# Fitting a minibinder to a charged helical site on a Shimia thalassica acetyltransferase

The chemical problem at this site was to cover exposed hydrocarbon while satisfying the charges around it. The target, ribosomal-protein-alanine acetyltransferase from Shimia thalassica, presented a largely helical surface where isoleucine and leucine lay among acidic side chains and arginines. Burying such a surface usually carries a cost unless its polar groups find new partners.

Target sequence: MIPAGVLQFAPSTEASAIELAELRALAMKPGLTRLGRYDDTRVRSRFLETFSPEHTTQVLDNGLLAAFFVLREQDDHLLLDHLYVHPDWQGQNIGRRVINHVIDQSSTKGLPVRLMALKESPANQFYQSCGFHKTGETAFDILYERPLP

Starting binder, 93 residues: MEELFSEEQLSLIERAEATRDEAEFKRLFLRVRRLYREAKEEDPDSEEAKVLEIIFFYFVYLRVRRREAGGGAPVSITIYDFIKSGYYDRWRQ

This is the structural model for those sequences.
């Protein structure tokens, strides 16, 4: 029995691709719609085309897919490539709980964590609140690193 | 007009268009995804990869439309109608 409010971090498989594509489509729909770029087939195809389960972790709440993220080990850091939270879990600190899990991985592997967030995204304030520090920027993104403790 | 799809490809397409079995549709979908990724990995500019990209995009389209229609009901469309509509060219990127 899984206790209420305890998240499970489970590996993904090739069969996971379909449900993960659905979650990503839900998460991206508001932003893509605002830009006039949302198409239900395209958003799913873009994910399904390249999805590989090796680096993708599912976040389950009582067996339901609340989120997923991609964490890649590089030579000198862990890269948090993607983090998608299902809209029905907004306001339940799922993102922060995922970051805490990633921080545990960072400590275990002895590598800092890096990520990028789009400029002017509310994600910037979120990552800063999680201990990430700006290390640079590109034309469209702010670069972040959370150093080893 | 030249045949665009192989007999094997047409068989997959026609079965996906007709089936009322969601488990069968899922198996066909995952097979097309695998074929496309393998072809693209070998040579993304090959005619096979290009044709499989169209089929793959179409299968995603079918899946979305079947869910809208009430979970597994066939959609009254063929891949030729899909291509002719221009939908793939507009949204493939």
């Amino acid at each position: 029995m899984i206790p209420a409010g305890v998240l499970q971090f489970a590996p993904s498989t090739e069969a996971s691709a379909i449900e993960l594509a659905e979650l990503r489509a839900l998460a991206m729909k508001p932003g893509l719609t605002r830009l006039g770029r949302y198409d239900d087939t395209r958003v799913r195809s873009r994910f399904l085309e390249t999805f590989s389960p090796e680096h993708t972790t599912q976040v389950l709440d009582n067996g339901l897919l609340a989120a997923f993220f991609v964490l890649r080990e590089q030579d000198d850091h862990l890269l948090l490539d993607h983090l998608y939270v299902h809209p029905d879990w907004q306001g339940q600190n799922i993102g922060r709980r995922v970051i805490n899990h990633v921080i545990d991985q960072s400590s275990t592997k002895g590598l800092p964590v890096r990520l990028m967030a789009l400029k002017e995204s509310p994600a910037n304030q979120f990552y800063q609140s999680c201990g990430f520090h700006k290390t640079g920027e590109t034309a469209f993104d702010i670069l972040y690193e959370r150093p080893l403790p | 007009m030249e045949e665009l799809f192989s007999e094997e490809q047409l068989s997959l397409i026609e079965r996906a268009e007709a089936t009322r079995d969601e488990a069968e549709f899922k198996r066909l979908f995952l097979r097309v995804r695998r074929l496309y990724r393998e072809a693209k990995e070998e040579d993304p500019d090959s005619e096979e990869a290009k044709v499989l990209e169209i089929i793959f995009f179409y299968f995603v389209y079918l899946r979305v439309r079947r869910r809208e229609a009430g979970g597994g009901a066939p959609v009254s469309i063929t891949i030729y109608d899909f291509i002719k509509s221009g939908y793939y060219d507009r949204w493939r990127q």

All structures and binding outcomes here came from computation, not from experiment. Each variant was made from the best design up to that point, the current lead, and compared with it. Edited positions always belong to the binder.

## 1. Val60 and Arg63

With leucine in place of Val60 and lysine in place of Arg63, the target was predicted to be bound far worse than by the starting design. On helix 3, Val60 had rested on the target's Thr41, while Arg63 had lain against Ile18 and paired with Glu22. The variant had no reliable pose. Lysine kept the charge, so crowding by leucine was plausible, though the edits were not separated.

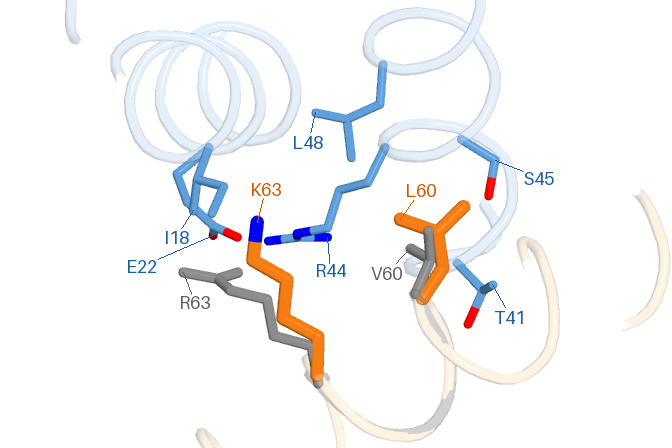
Leu60 and Lys63 overlaid on the earlier pose near target Ile18, Glu22 and Thr41, with old side chains gray, new ones orange and target residues blue. Throughout, dashed lines are the polar contacts of just the one model drawn; the description keeps to bonds found in a majority of the models.

## 2. Phe56

Next came asparagine in place of Phe56, which badly hurt predicted binding. The ring, on helix 3, had covered the target's Ser45, Leu48 and Glu49. A small polar amide probably could not replace that broad nonpolar surface, and no convincing complex emerged.

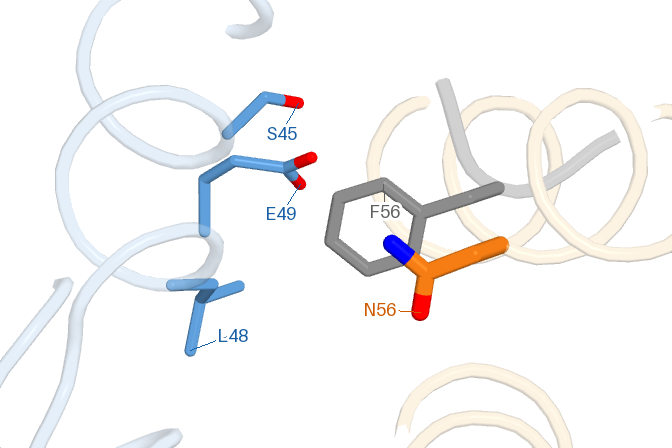
Asparagine in place of Phe56, with target Ser45, Leu48 and Glu49.

## 3. Tyr87

When glutamate was introduced in place of Tyr87, predicted binding weakened. From helix 5, the tyrosine had hydrogen-bonded to the target's Asp39 and Thr41. Glutamate made no lasting contact, probably repelled by nearby Asp39 and Asp40. The binder's Arg90 picked up a salt bridge to Asp39, but its Arg65 lost the one to Asp40.

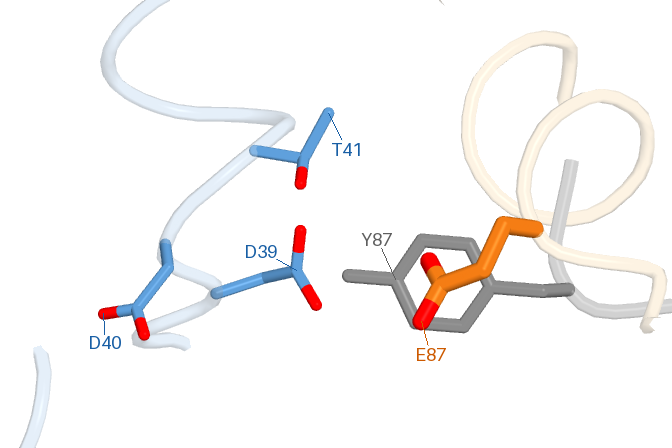
Glutamate in place of Tyr87, with target Asp39, Asp40 and Thr41.

## 4. Phe57 and Val64

With threonine in place of Phe57 and tyrosine in place of Val64, modelled binding fell far below that of the current lead. Along helix 3, Phe57 had lain over the target's Thr41, Arg42 and Ser45, and Val64 against Asp40. The complex could not be placed with confidence. Either lost packing at 57 or added bulk at 64 might have been responsible.

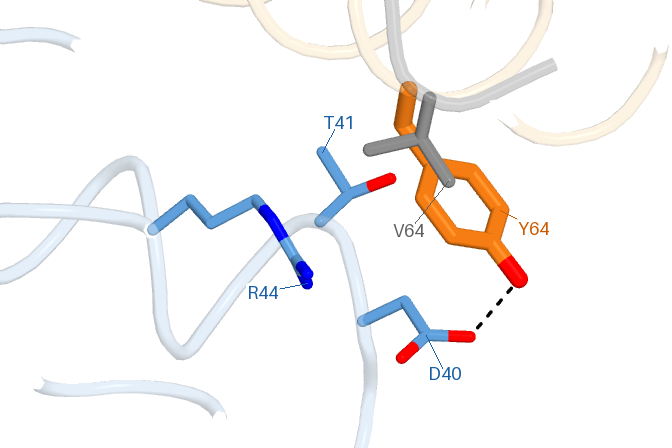
Tyrosine in place of Val64, with target Asp40, Thr41 and Arg44.

## 5. Phe29 and Arg33

Consider methionine in place of Phe29 and alanine in place of Arg33, both on helix 2. They severely hurt predicted binding. Phe29 had covered the target's Ile18 and Leu48. Arg33 had paired with Glu14 and hydrogen-bonded to the backbone of Leu48 and Phe51, work that a methyl side chain cannot do. No dependable pose remained, though methionine may have shared the blame.

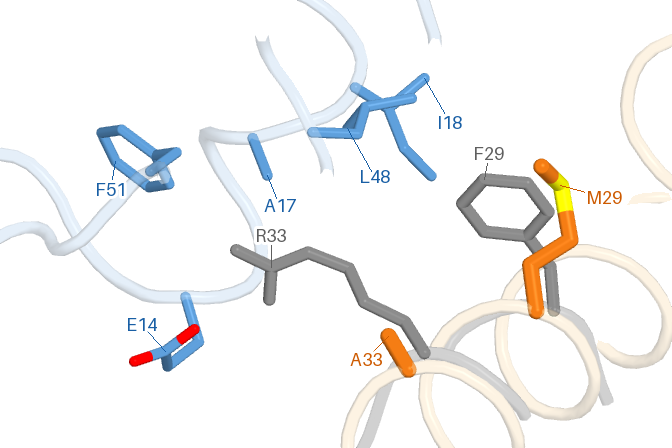
Met29 and Ala33 overlaid on the earlier pose, with target Glu14, Ile18, Leu48 and Phe51.

## 6. Leu30

When tyrosine was put in place of Leu30, predicted binding stayed about the same. The helix 2 leucine had touched the target's Ile18. Tyrosine kept that contact, reached Ala17 and hydrogen-bonded to the backbone of Ala15 and Ile18, while the binder's Tyr87 lost its bond to Thr41. The extra contacts brought no clear gain, and leucine stayed.

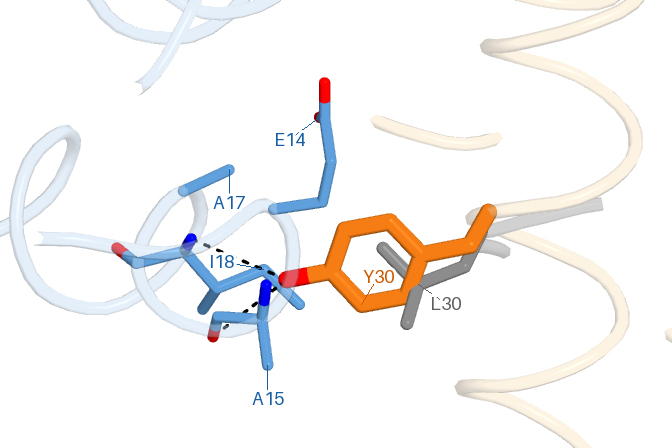
Tyrosine in place of Leu30, with target Ala15, Ala17 and Ile18.

## 7. Arg33 and Arg65

With valine in place of Arg33 and serine in place of Arg65, the target was expected to be bound far worse than by the current lead. The arginines had paired with the target's Glu14 and Asp40, respectively. Stripping positive charge from both acidic partners may explain why no trustworthy pose was found.

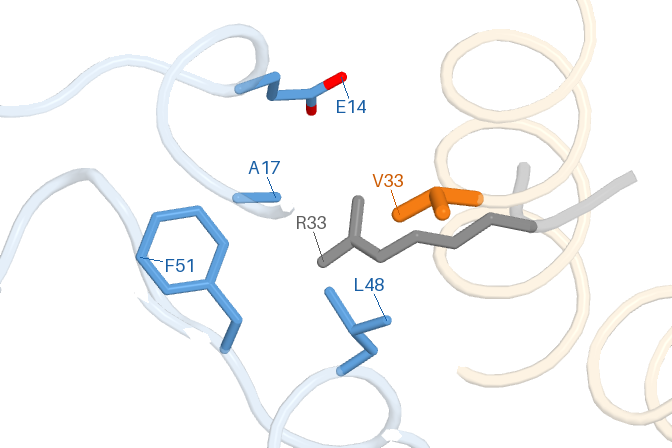
Valine in place of Arg33, with target Glu14, Leu48 and Phe51.

## 8. Phe56 and Tyr61

Now take asparagine in place of Phe56 with tryptophan in place of Tyr61. The pair sharply reduced predicted binding and left the pose uncertain. Tyr61, on helix 3, had only grazed the target's Thr41. Asparagine had already been as damaging alone, so the variant showed only that the larger ring did not rescue it.

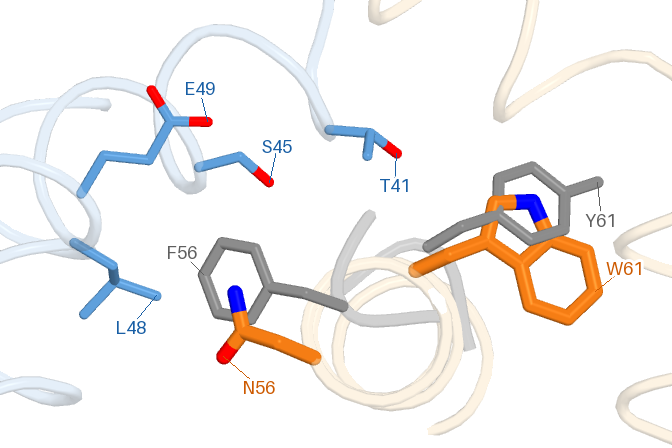
Asn56 and Trp61, with target Thr41, Ser45, Leu48 and Glu49.

## 9. Tyr36 and Gln93

When phenylalanine went in place of Tyr36 and arginine in place of Gln93, predicted binding improved. On helix 2, the ring at 36 still lay against the target's Glu49, so the lost hydroxyl and its hydrogen bond appeared dispensable. At the C terminus, residue 93 kept its backbone hydrogen bond to the target's Arg42 and added one to Arg46. Neither edit could be credited alone, and both passed into the new current lead.

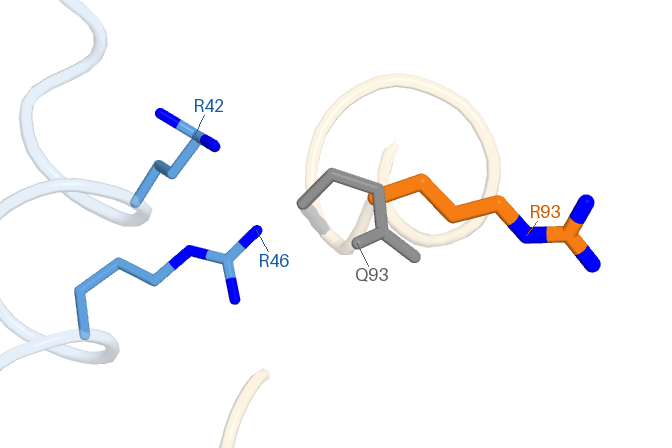
Arginine in place of Gln93, with target Arg42 and Arg46.

## 10. Phe36 and Tyr61

With leucine in place of both Phe36 and Tyr61, computed binding was far worse than for the current lead, and no pose was convincing. Phe36 may have needed its flat face against the target's Glu49. Alternatively, Tyr61, which scarcely reached Thr41, may have supported the binder's own fold.

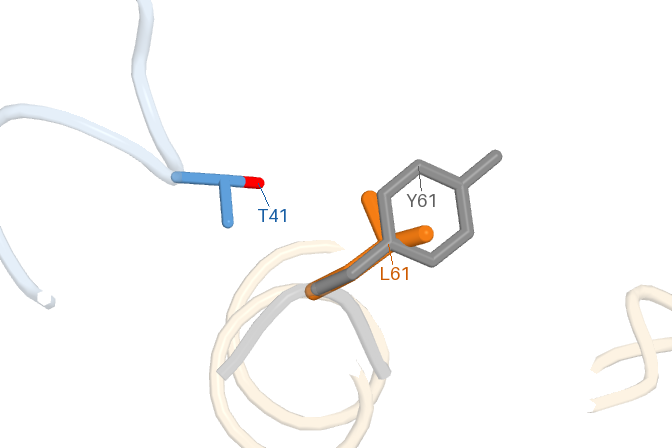
Leucine in place of Tyr61, with target Thr41.

## 11. Glu53 and Phe56

Then came arginine in place of Glu53 and tryptophan in place of Phe56, which greatly hurt predicted binding. Glu53, on helix 3, had sat near the target's Glu49, so reversing its charge might have relieved repulsion. Yet no reliable complex formed. Tryptophan may have been too large for the space over Ser45 and Leu48, although arginine was never tested alone.

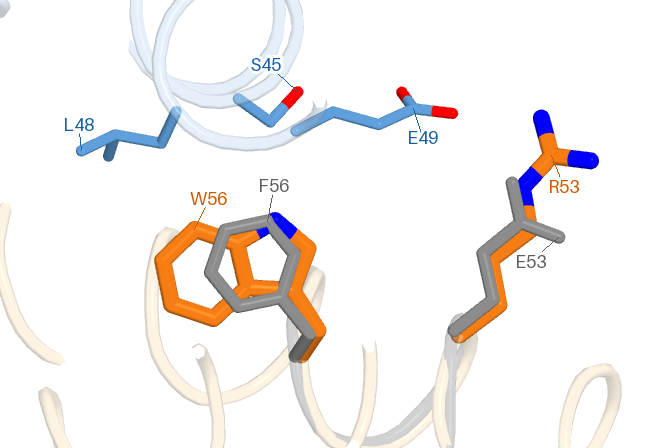
Arg53 and Trp56 overlaid on the earlier pose, with target Ser45, Leu48 and Glu49.

## 12. Phe57

When tryptophan was introduced in place of Phe57, predicted binding weakened drastically. Phenylalanine had fitted against the target's Thr41, Arg42 and Ser45. No credible pose survived this single edit, suggesting that there was too little room for an indole.

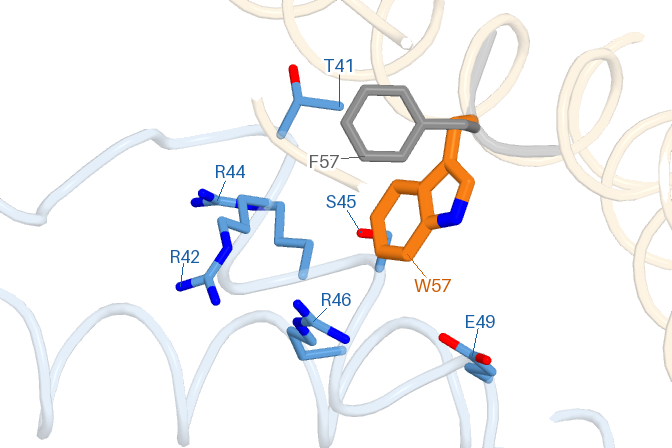
Tryptophan in place of Phe57, overlaid on the earlier pose, with target Thr41, Arg42 and Ser45.

## 13. Arg33 and Tyr61

With alanine in place of Arg33 and phenylalanine in place of Tyr61, the target was predicted to be bound far worse than by the current lead. The pose was again unresolved. Position 61 lost only a hydroxyl, so the likelier cause was removal of the arginine's bonds to the target's Glu14, Leu48 and Phe51.

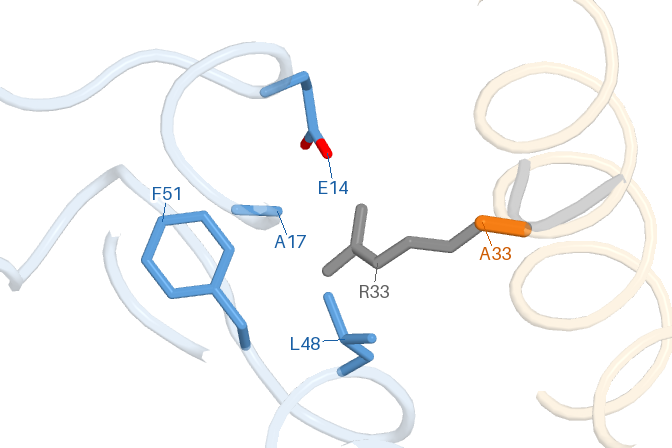
Alanine in place of Arg33, overlaid on the earlier pose, with target Glu14, Leu48 and Phe51.

## 14. Tyr87 and Trp91

Turning to helix 5, lysine in place of Tyr87 and leucine in place of Trp91 helped predicted binding. Lysine traded the tyrosine's hydrogen bonds for a salt bridge to the target's Asp39, which fitted the poorer result with glutamate here. Leucine lay against Thr41 and Arg42, where tryptophan had covered Asp39 and Arg42. The binder's Arg90 took over the backbone hydrogen bond to Arg42, and its Phe57 drew away from Thr41 and Arg42. The edits were carried forward together, their separate shares unknown.

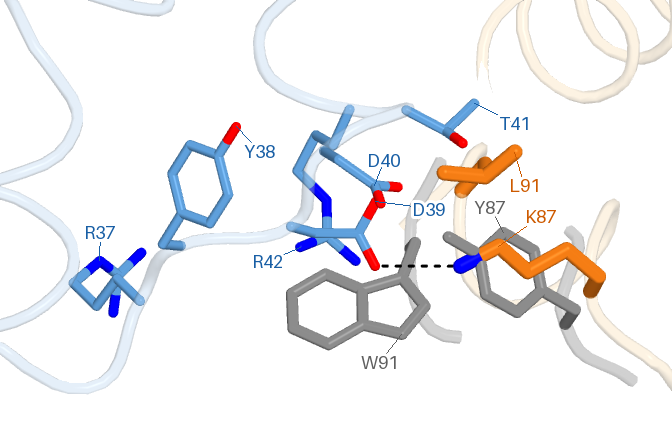
Lys87 and Leu91, with target Asp39, Thr41 and Arg42.

## 15. Arg63

When isoleucine was put in place of Arg63, predicted binding improved. It gave up the salt bridge to the target's Glu22 but stayed against Ile18. The binder's Val60 now reached Leu48, while its Leu30 left Ile18. A compact hydrocarbon probably suited this nonpolar patch better than a long, charged side chain. The variant became the current lead.

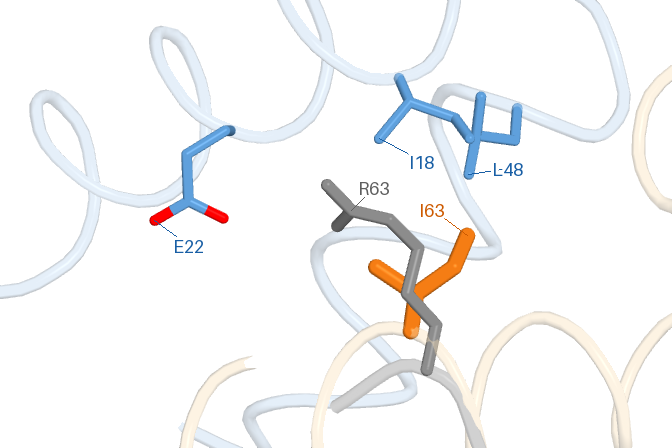
Isoleucine in place of Arg63, with target Ile18, Glu22 and Leu48.

## 16. Arg33 and Phe56

With isoleucine in place of Arg33 and tyrosine in place of Phe56, modelled binding dropped far below that of the current lead. Isoleucine touched the target's Leu48 but lost the arginine's salt bridge and backbone hydrogen bonds, and the binder's Arg37 also let go of Phe51. Tyrosine hydrogen-bonded to the backbone of the target's Ser45 and Glu49, and the binder's Arg34 paired with Glu14. These gains apparently did not compensate, though either edit could have done harm.

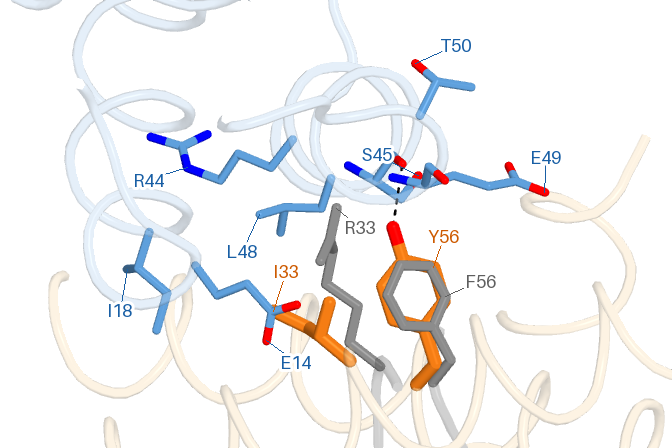
Ile33 and Tyr56, with target Glu14, Ser45, Leu48 and Glu49.

## 17. Glu53

Consider aspartate in place of Glu53, which left predicted binding essentially unchanged. The shorter acid still lay near the target's like-charged Glu49. The binder's Arg92 gained a salt bridge to Glu49 as its Arg65 lost the one to Asp40, perhaps an even trade. Glutamate was retained.

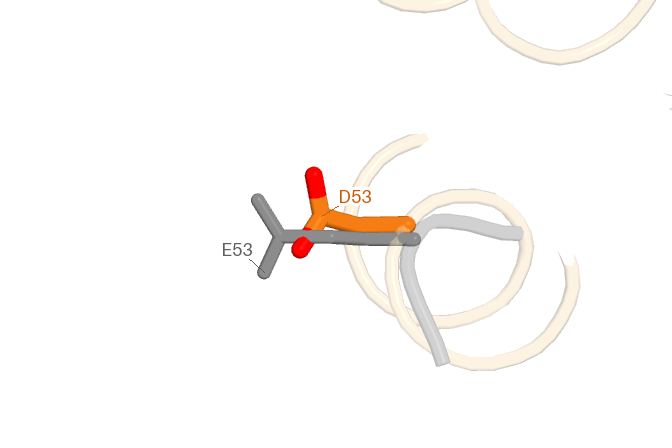
Aspartate in place of Glu53, with no target residue close enough to be drawn.

## 18. Phe57

When leucine was introduced in place of Phe57, predicted binding stayed about the same. By then the ring rested only on the target's Ser45, and leucine just brushed Ser45 and Thr41. In this setting a medium-sized nonpolar side chain seemed sufficient. The current lead kept its phenylalanine.

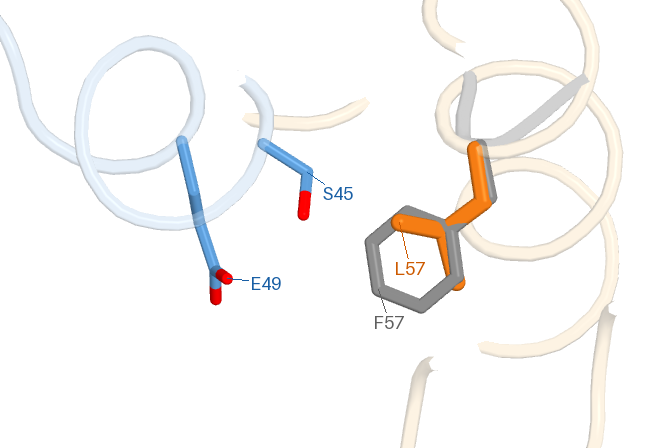
Leucine in place of Phe57, with target Ser45 and Glu49.

## What the target wanted from a binder

The best design was variant 15, carrying Phe36, Ile63, Lys87, Leu91 and Arg93. It was predicted to bind far better than the starting design, with a confidently modelled interface.

Final binder: MEELFSEEQLSLIERAEATRDEAEFKRLFLRVRRLFREAKEEDPDSEEAKVLEIIFFYFVYLIVRRREAGGGAPVSITIYDFIKSGKYDRLRR

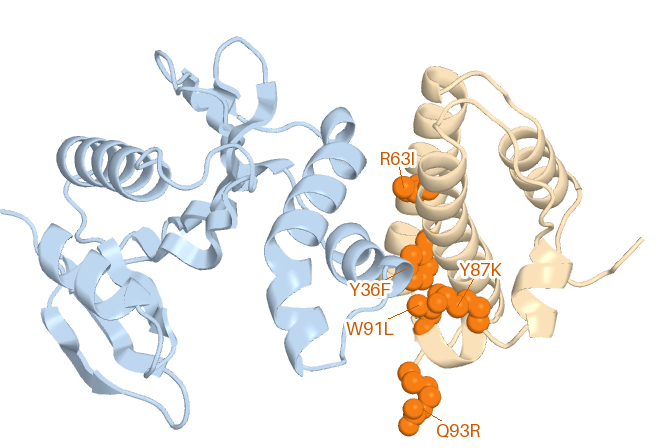
The final complex, with the target pale blue, the binder pale orange and side chains that differ from the start as orange spheres.

The predictions favored a nonpolar core, with the binder's Phe29, Phe56, Val60 and Ile63 covering the target's Ile18 and Leu48. The evidence was most direct for phenylalanine over asparagine at 56 and isoleucine over arginine at 63. Beside this core, the binder's Phe36 lay against the target's Glu49 and its Leu91 against Thr41 and Arg42, while position 57 accepted phenylalanine or leucine.

Around that core, they favored positive charges facing the target's acids: Arg33 to Glu14, Lys40 to Glu49, Arg65 to Asp40, Arg67 to Glu22 and Lys87 to Asp39. Arg33 also bonded to the target's backbone, and every variant lacking it fared far worse, though each carried another edit.

The predictions disfavored a small polar residue at 56, tryptophan at 57 and an acid at 87, and they gave reason for caution about replacing Arg33 or enlarging Phe56. Extra hydrogen bonds did not in themselves improve predicted binding. What seemed to matter was a close nonpolar fit with complementary charges around it.